Substitutions in a minibinder against bacterial single-stranded DNA-binding protein

Target, a bacterial single-stranded DNA-binding protein: MYLNKAMIFGNLTRDPELKALPSGMQVCSMSLATNRVYNDRDGKRQESTDYHNVVVFGKQADTCAKYLFKGSSAYVEGRMQTRSWEKDGQKQYRTEIIAERVQFGPKNSGGGAPTGQDKGSSEDNRSALPDYPEEEINPEDIPF

Starting minibinder: SSDEIEYMIDILAFMLDILADQLRRSKSPARKAELMEEMDMLSKELREMEREAEEEERRERHHQ

Co-folded model of the target and the binder:
């Protein structure tokens, strides 16, 4: 039995980048930041941020590029893929989440605001999320 | 470069695996048709990348 799943919720670090392959397939590249809060060994509260490369393809790619921007919150569920190659004799690695499902965060109600720096760091994002992840969501079902 | 071609082949194959899984789970005929169309697009792209990989190998053998 094999398992490869990743589920993250975070904020976009930049505007989505939409591209089309020669075949016409849409691909959207995103970078999401996730935060972790913990106590260090001295008992002091600390915060750590991890960054994730996300690739969305197909119909969801166009939707992501249209509705998300820097600072937007999003839930991403997919499968991880790590690629390696050599550059100047050294191995390089890139890990990406290939999205199966993207759900937009509730704070996208301000969708007319293109800058994400005022929105993306809001602590409200956690309290607004439903506890019930769903199957693939089409654009009509996404809460804004 | 042959590394870039191999990377594209791998990611296209990975995307096809995802679509195939979604096709198996889908109950909607309309959704199935969309998935099959997307899989056809990616399959054509993958075949093109595989052809480019073979051409790159031939060029390398010709130089060496």
């Amino acid at each position: 039995m094999y398992l490869n799943k990743a589920m993250i919720f975070g904020n976009l670090t930049r505007d989505p980048e939409l591209k089309a392959l020669p075949s016409g397939m849409q691909v959207c590249s995103m970078s999401l930041a996730t935060n972790r809060v913990y106590n260090d060994r001295d008992g002091k509260r600390q915060e750590s941020t991890d960054y994730h490369n996300v690739v969305v393809f197909g119909k969801q790619a166009d939707t992501c590029a249209k509705y998300l921007f820097k600072g937007s919150s999003a839930y991403v569920e997919g499968r991880m893929q790590t690629r390696s190659w050599e550059k100047d004799g050294q191995k390089q690695y890139r890990t990406e989440i290939i999205a199966e499902r993207v759900q937009f965060g509730p704070k996208n109600s301000g969708g007319g605001a293109p800058t994400g720096q005022d929105k993306g760091s809001s602590e409200d994002n956690r309290s607004a999320l439903p506890d019930y992840p769903e199957e693939e969501i089409n654009p009509e079902d996404i809460p804004f | 470069s042959s590394d870039e071609i191999e990377y594209m082949i791998d990611i296209l194959a990975f995307m096809l695996d995802i679509l195939a899984d979604q096709l198996r789970r889908s109950k909607s005929p309309a959704r199935k048709a969309e998935l099959m169309e997307e899989m056809d697009m990616l399959s054509k792209e993958l075949r093109e990348m595989e052809r480019e990989a073979e051409e790159e190998e031939r060029r390398e053998r010709h130089h060496q």

All structures and binding effects reported here were predicted by computation, not measured in experiments.

1. D21T+E34I+E38V was predicted to be strongly unfavorable for binding relative to the starting design, the first parent. In that binder, Asp21 formed a salt bridge with target Arg79, Glu34 grazed target Lys59, and Glu38 contacted target Met25 and hydrogen-bonded to the Lys59 backbone. The variant could not be placed reliably, possibly because it lacked these acidic groups.

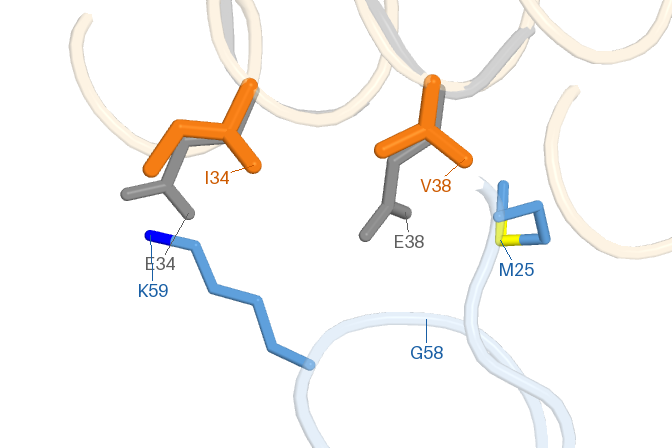
E38V and E34I overlaid on the parent's pose, with old side chains gray, new ones orange, and target Met25, Gly58 and Lys59 blue. The close-ups each come from a single predicted structure, whose polar contacts are dashed; the discussion ignores those that don't recur across predictions.

2. With F14N+L19I+E45W, the target was expected to be held far more weakly. Binder Phe14 had rested against target Arg79, Met80, Gln81 and Ile98, binder Leu19 had met target Phe57, and binder Glu45 had hydrogen-bonded to target Ser23. No dependable complex emerged, and the loss could not be assigned to one substitution.

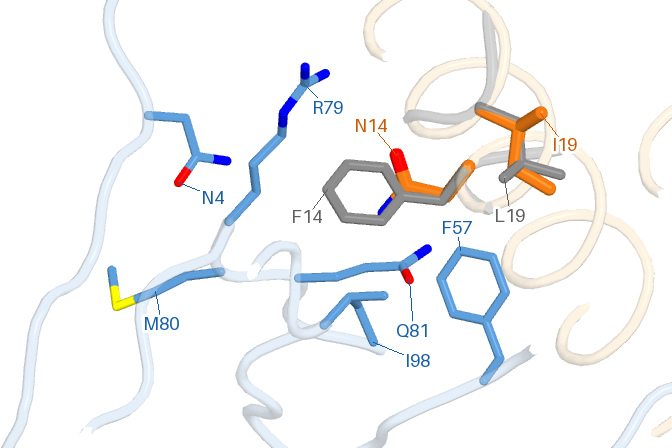
F14N and L19I overlaid on the parent's pose, near target Phe57, Arg79, Gln81 and Ile98.

3. Compared with the parent, M41R+L42K was predicted to bind far worse. Binder Met41 and Leu42, on helix 2, had both lain against target Met25. The variant's position was uncertain, but two positive charges were probably a poor match for that nonpolar side chain.

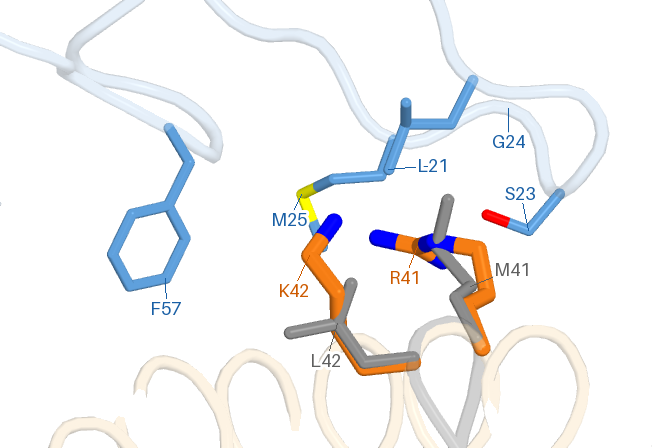
M41R and L42K overlaid on the parent's pose, near target Ser23, Gly24, Met25 and Phe57.

4. Placing F14T in the parent shifted predicted binding favorably by a large margin. On binder helix 1, Thr14 gave up the phenylalanine's contacts with target Arg79 and Met80, stayed against Ile98 and formed a hydrogen bond to Gln81. A small side chain carrying both a methyl and a hydroxyl group apparently suited this partly polar surface better than an aromatic ring. The variant became the parent.

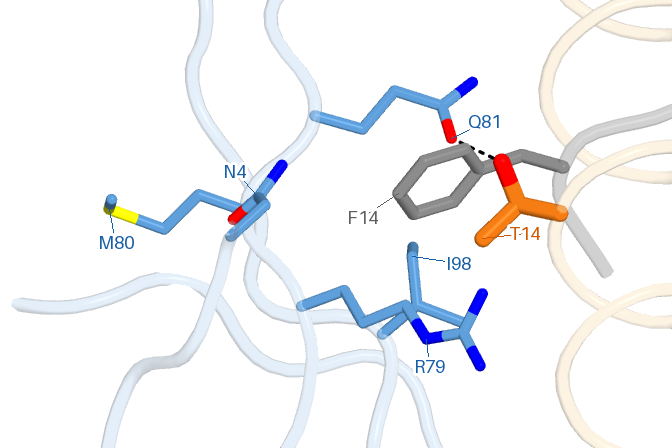
F14T beside target Arg79, Met80, Gln81 and Ile98.

5. The predicted change in binding for E4D+Y7Q+I11E was a large decrease. Binder Glu4 had brushed target Arg83, binder Tyr7 had contacted that arginine and hydrogen-bonded to target Glu96, and binder Ile11 had met target Ile98. No reliable arrangement was found. A carboxylate at position 11, near nonpolar Ile98 and acidic Glu96, was one possible cause.

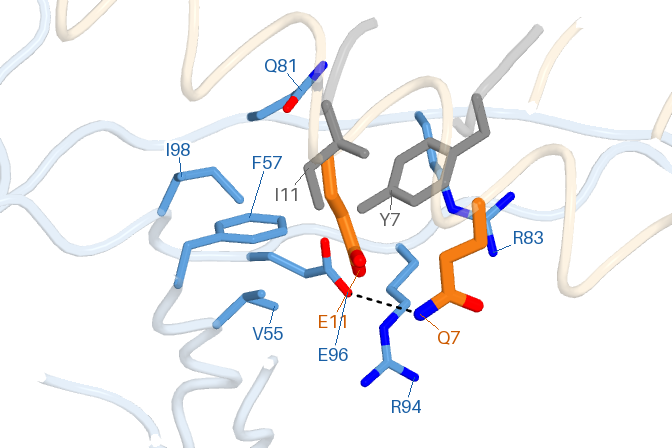
I11E and Y7Q near target Arg83, Glu96 and Ile98.

6. Y7Q alone was roughly neutral for predicted binding and was not retained. Binder Gln7 stayed against target Arg83 and traded the hydrogen bond to Glu96 for one to the target Ser84 backbone, while binder Ile11 also reached Arg83. This tolerance suggested that the loss in trial 5 involved E4D, I11E or the combination.

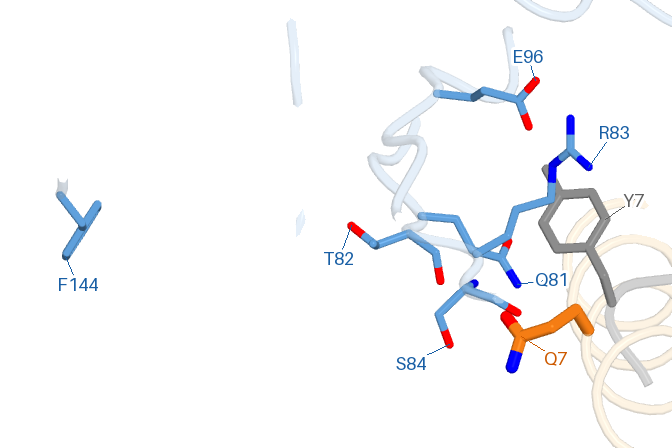
Y7Q beside target Arg83, Ser84 and Glu96.

7. Adopting E4K+E38W+L42I was expected to loosen the hold on the target greatly. Binder Glu38 and Leu42 had both contacted target Met25, and the variant had no well-defined placement. Reshaping this patch may have spoiled the fit, or binder Lys4 may have repelled target Arg83.

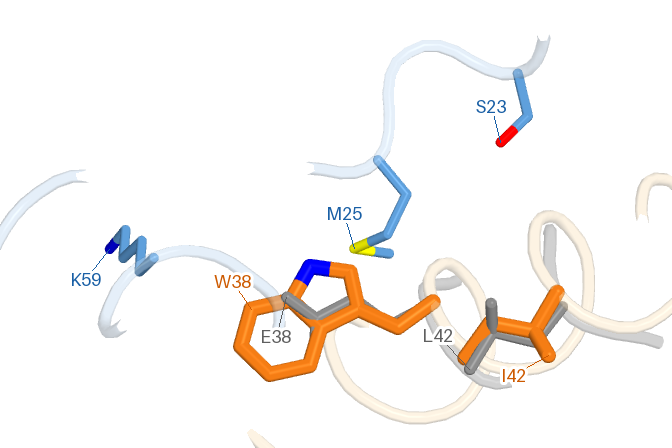
E38W and L42I near target Ser23, Met25 and Lys59.

8. Against the parent, D10Y+T14H+D21W was modelled as a much poorer binder. In the parent, Asp10 made a backbone hydrogen bond with target Gln81, Thr14 bonded to the same glutamine, and Asp21 paired with target Arg79. Three larger rings may have disrupted this polar network, although the complex was too uncertain to show how.

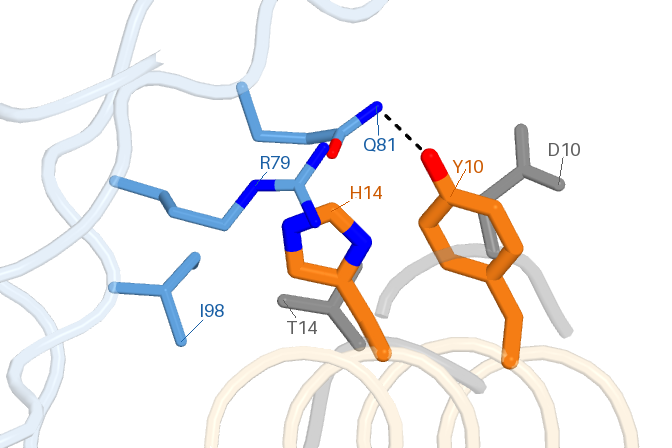
T14H and D10Y near target Arg79, Gln81 and Ile98.

9. I18M shifted predicted binding unfavorably. Like the isoleucine, binder Met18 touched target Arg79, Ile98 and Glu100, but it no longer reached Phe57. A new salt bridge between binder Arg25 and target Glu100 did not compensate. The branched isoleucine probably fitted this site better than a flexible methionine.

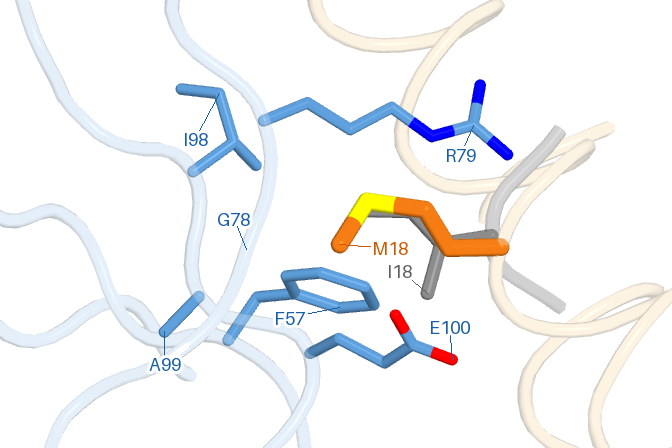
I18M among target Phe57, Arg79, Ile98 and Glu100.

10. For M15W, the computed effect was a large decrease in binding. Binder residue 15 still lay against target Phe57, but the binder moved. Its Ile11 and Leu12 gained contact with Phe57, and Leu12 also with target Leu21, whereas its Ile18 and Leu19 left Phe57 and Asp10 lost the backbone hydrogen bond with target Gln81. The indole was probably too bulky for helix 1 to stay seated.

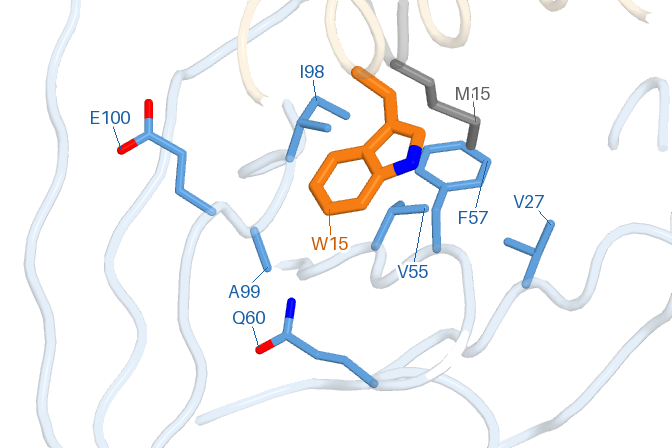
M15W near target Val27, Val55, Phe57 and Ile98.

11. Y7A+D17E+I18W was predicted to be highly unfavorable for binding. On the binder, it removed the Tyr7 group that bonded to target Glu96, lengthened Asp17, a salt-bridge partner of target Arg79, and enlarged Ile18 beside target Phe57 and Ile98. Crowding at position 18 was plausible, but no trustworthy structure was available to confirm it.

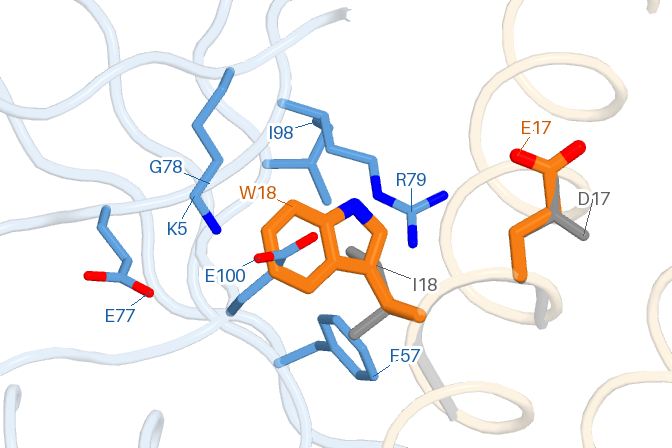
I18W and D17E overlaid on the parent's pose, near target Phe57, Arg79, Ile98 and Glu100.

12. With I11R+E45A, the target was expected to be held more tightly. Binder Arg11 kept the contact with target Ile98, added Val55 and Phe57, and formed a salt bridge with Glu96, despite lying near target Arg94. Arginine's long aliphatic stem and charged tip seemed suited to a nonpolar patch bordered by an acid. Binder Ala45 lost the glutamate's contacts with target Leu21, Pro22 and Ser23, including its hydrogen bonds, and met Met25 instead. The binder also moved, bringing its Met8 onto target Val27 and Phe57 and its Leu12 onto target Leu21, while its Ile18 and Leu19 left Phe57 and its Glu34 lost a salt bridge with target Lys59. Neither substitution was tested alone, and both were carried forward.

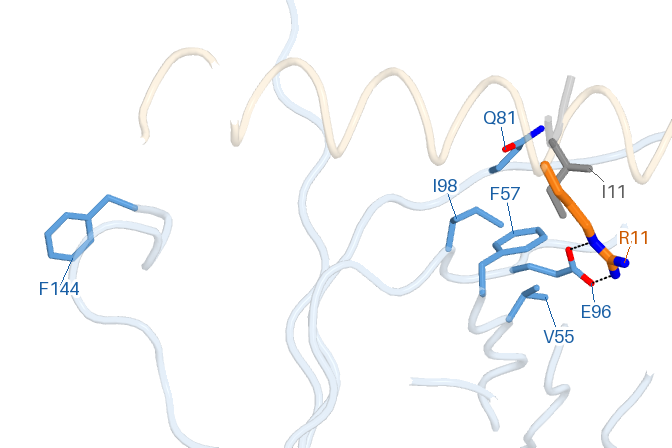
I11R among target Val55, Phe57, Glu96 and Ile98.

13. Relative to the new parent, M49F was predicted to bind much worse. Binder Phe49 kept the methionine's contact with target Pro22 and added Leu21, but the binder was displaced. Its Met8, Leu12 and Ala45 separated from target Val27, Leu21 and Met25, respectively, suggesting that the rigid ring was accommodated at the expense of packing elsewhere.

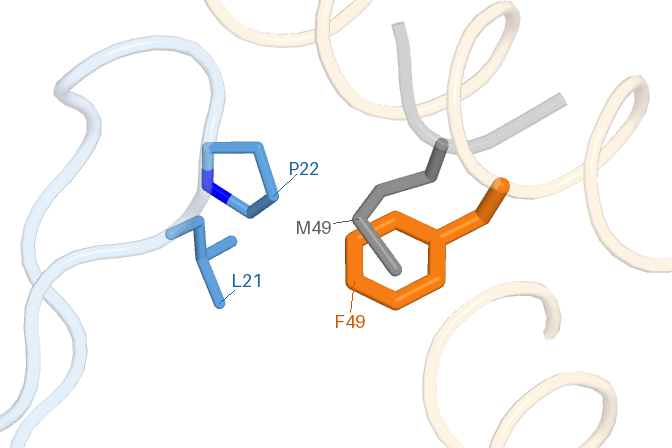
M49F beside target Leu21 and Pro22.

14. Introducing D10T left predicted binding about where it was. Binder Thr10 preserved the backbone hydrogen bond with target Gln81 and made a further hydrogen bond to that residue. The added bond brought no evident benefit, and Asp10 was kept.

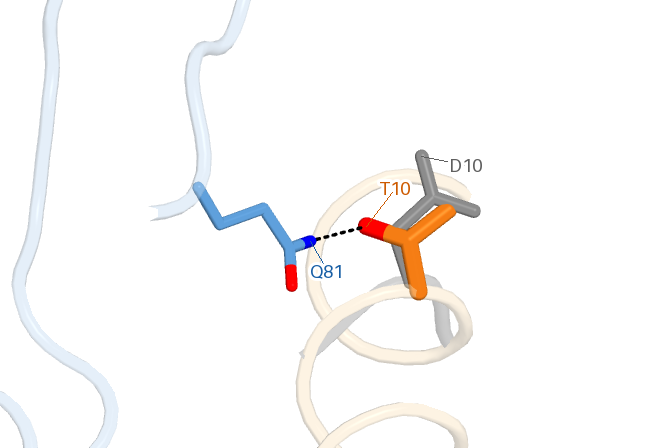
D10T beside target Gln81.

15. The modelled result of D3R+D10T+R31V was a steep drop in binding. Binder Asp3 had only skimmed target Arg83, binder Arg31 had no persistent target contact, and the variant could not be positioned with confidence. Because D10T alone was tolerated, repulsion between binder Arg3 and target Arg83, or destabilization of helix 2 by valine, seemed likelier causes.

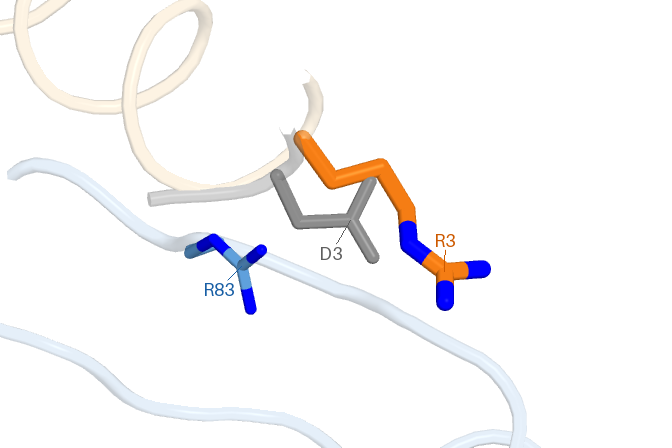
D3R overlaid on the parent's pose, beside target Arg83.

16. D3M+Y7H+M49E was favorable for predicted binding and gave the next parent. Binder His7 kept the tyrosine's hydrogen bond to target Glu96 and added one to Arg83, consistent with imidazole acting as both donor and acceptor. Binder Met3 lightly touched target Arg83 and Trp85, and binder residue 49 moved from target Pro22 to Leu21. The individual contributions were not separated.

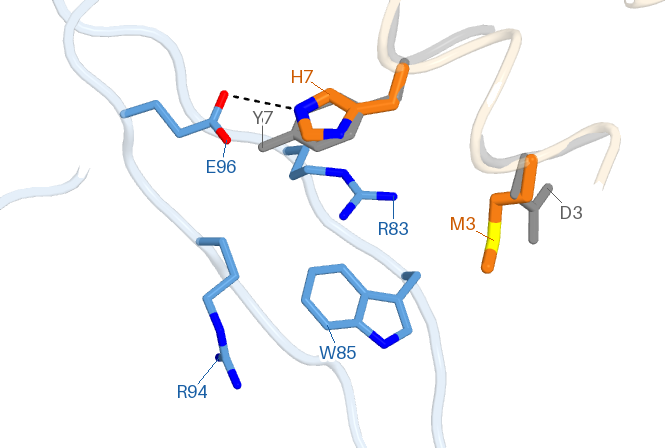
Y7H and D3M near target Arg83, Trp85, Arg94 and Glu96.

17. With L42R, a far weaker hold on the target was expected. Binder Leu42 had nestled against target Met25 and Phe57, and the variant yielded no reliable complex. This nonpolar site probably accommodated a long, charged side chain poorly, in line with the loss in trial 3, which included L42K.

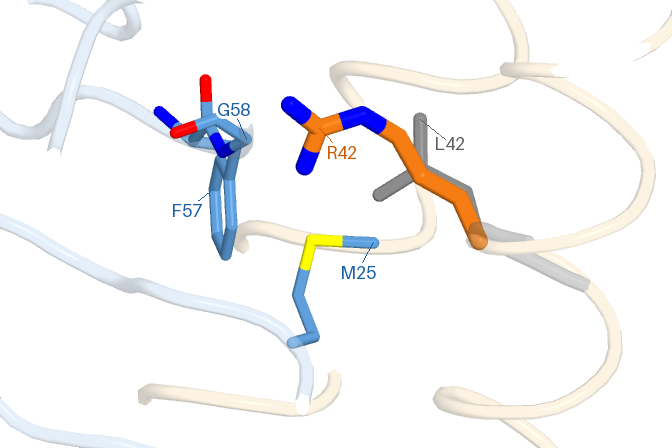
L42R overlaid on the parent's pose, near target Met25, Gly58 and Phe57.

The best design came from trial 16 and carried D3M+Y7H+I11R+F14T+E45A+M49E. It was predicted to bind far better than the starting design, and its interface was modelled with confidence.

Final sequence: SSMEIEHMIDRLATMLDILADQLRRSKSPARKAELMEEMDMLSKALREEEREAEEEERRERHHQ

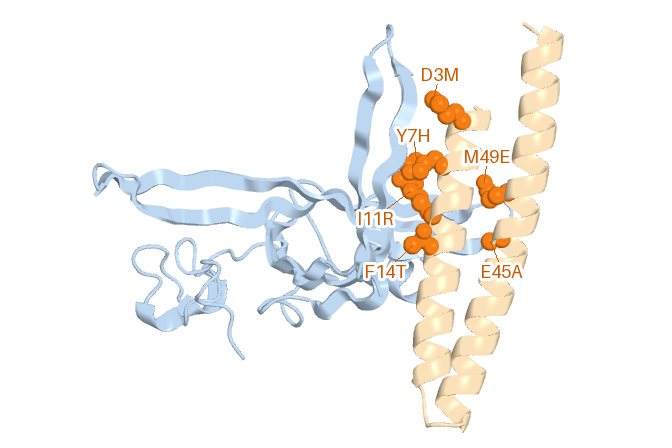
The final complex, with the target pale blue, the binder pale orange and side chains that differ from the start as orange spheres.

Overall, the predictions favored a helix 1 that combined nonpolar packing on the target's strands with polar pairing alongside. Binder Met8, Leu12, Met15 and Ile18 together covered target Leu21, Val27, Phe57 and Ile98. Threonine at position 14, bonded to target Gln81, gave the only gain traced to a single substitution. Binder Arg11 and His7, both reaching target Glu96, were favored within combinations. Acidic binder Asp17 and Asp21 paired with target Arg79, while binder Gln22 and Arg25 engaged target Glu100. On helix 2, Leu42 and Ala45 supplied nonpolar contact with target Met25, and glutamates 48, 49 and 52 lay along target Leu21 to Ser23.

The predictions tolerated glutamine at binder position 7 and threonine at 10, but argued against phenylalanine at 14 or 49, tryptophan at 15, methionine at 18 and arginine at 42. They favored keeping moderately sized nonpolar side chains at 15, 18 and 42, with complementary charges and hydrogen bonds around them, over adding aromatic bulk.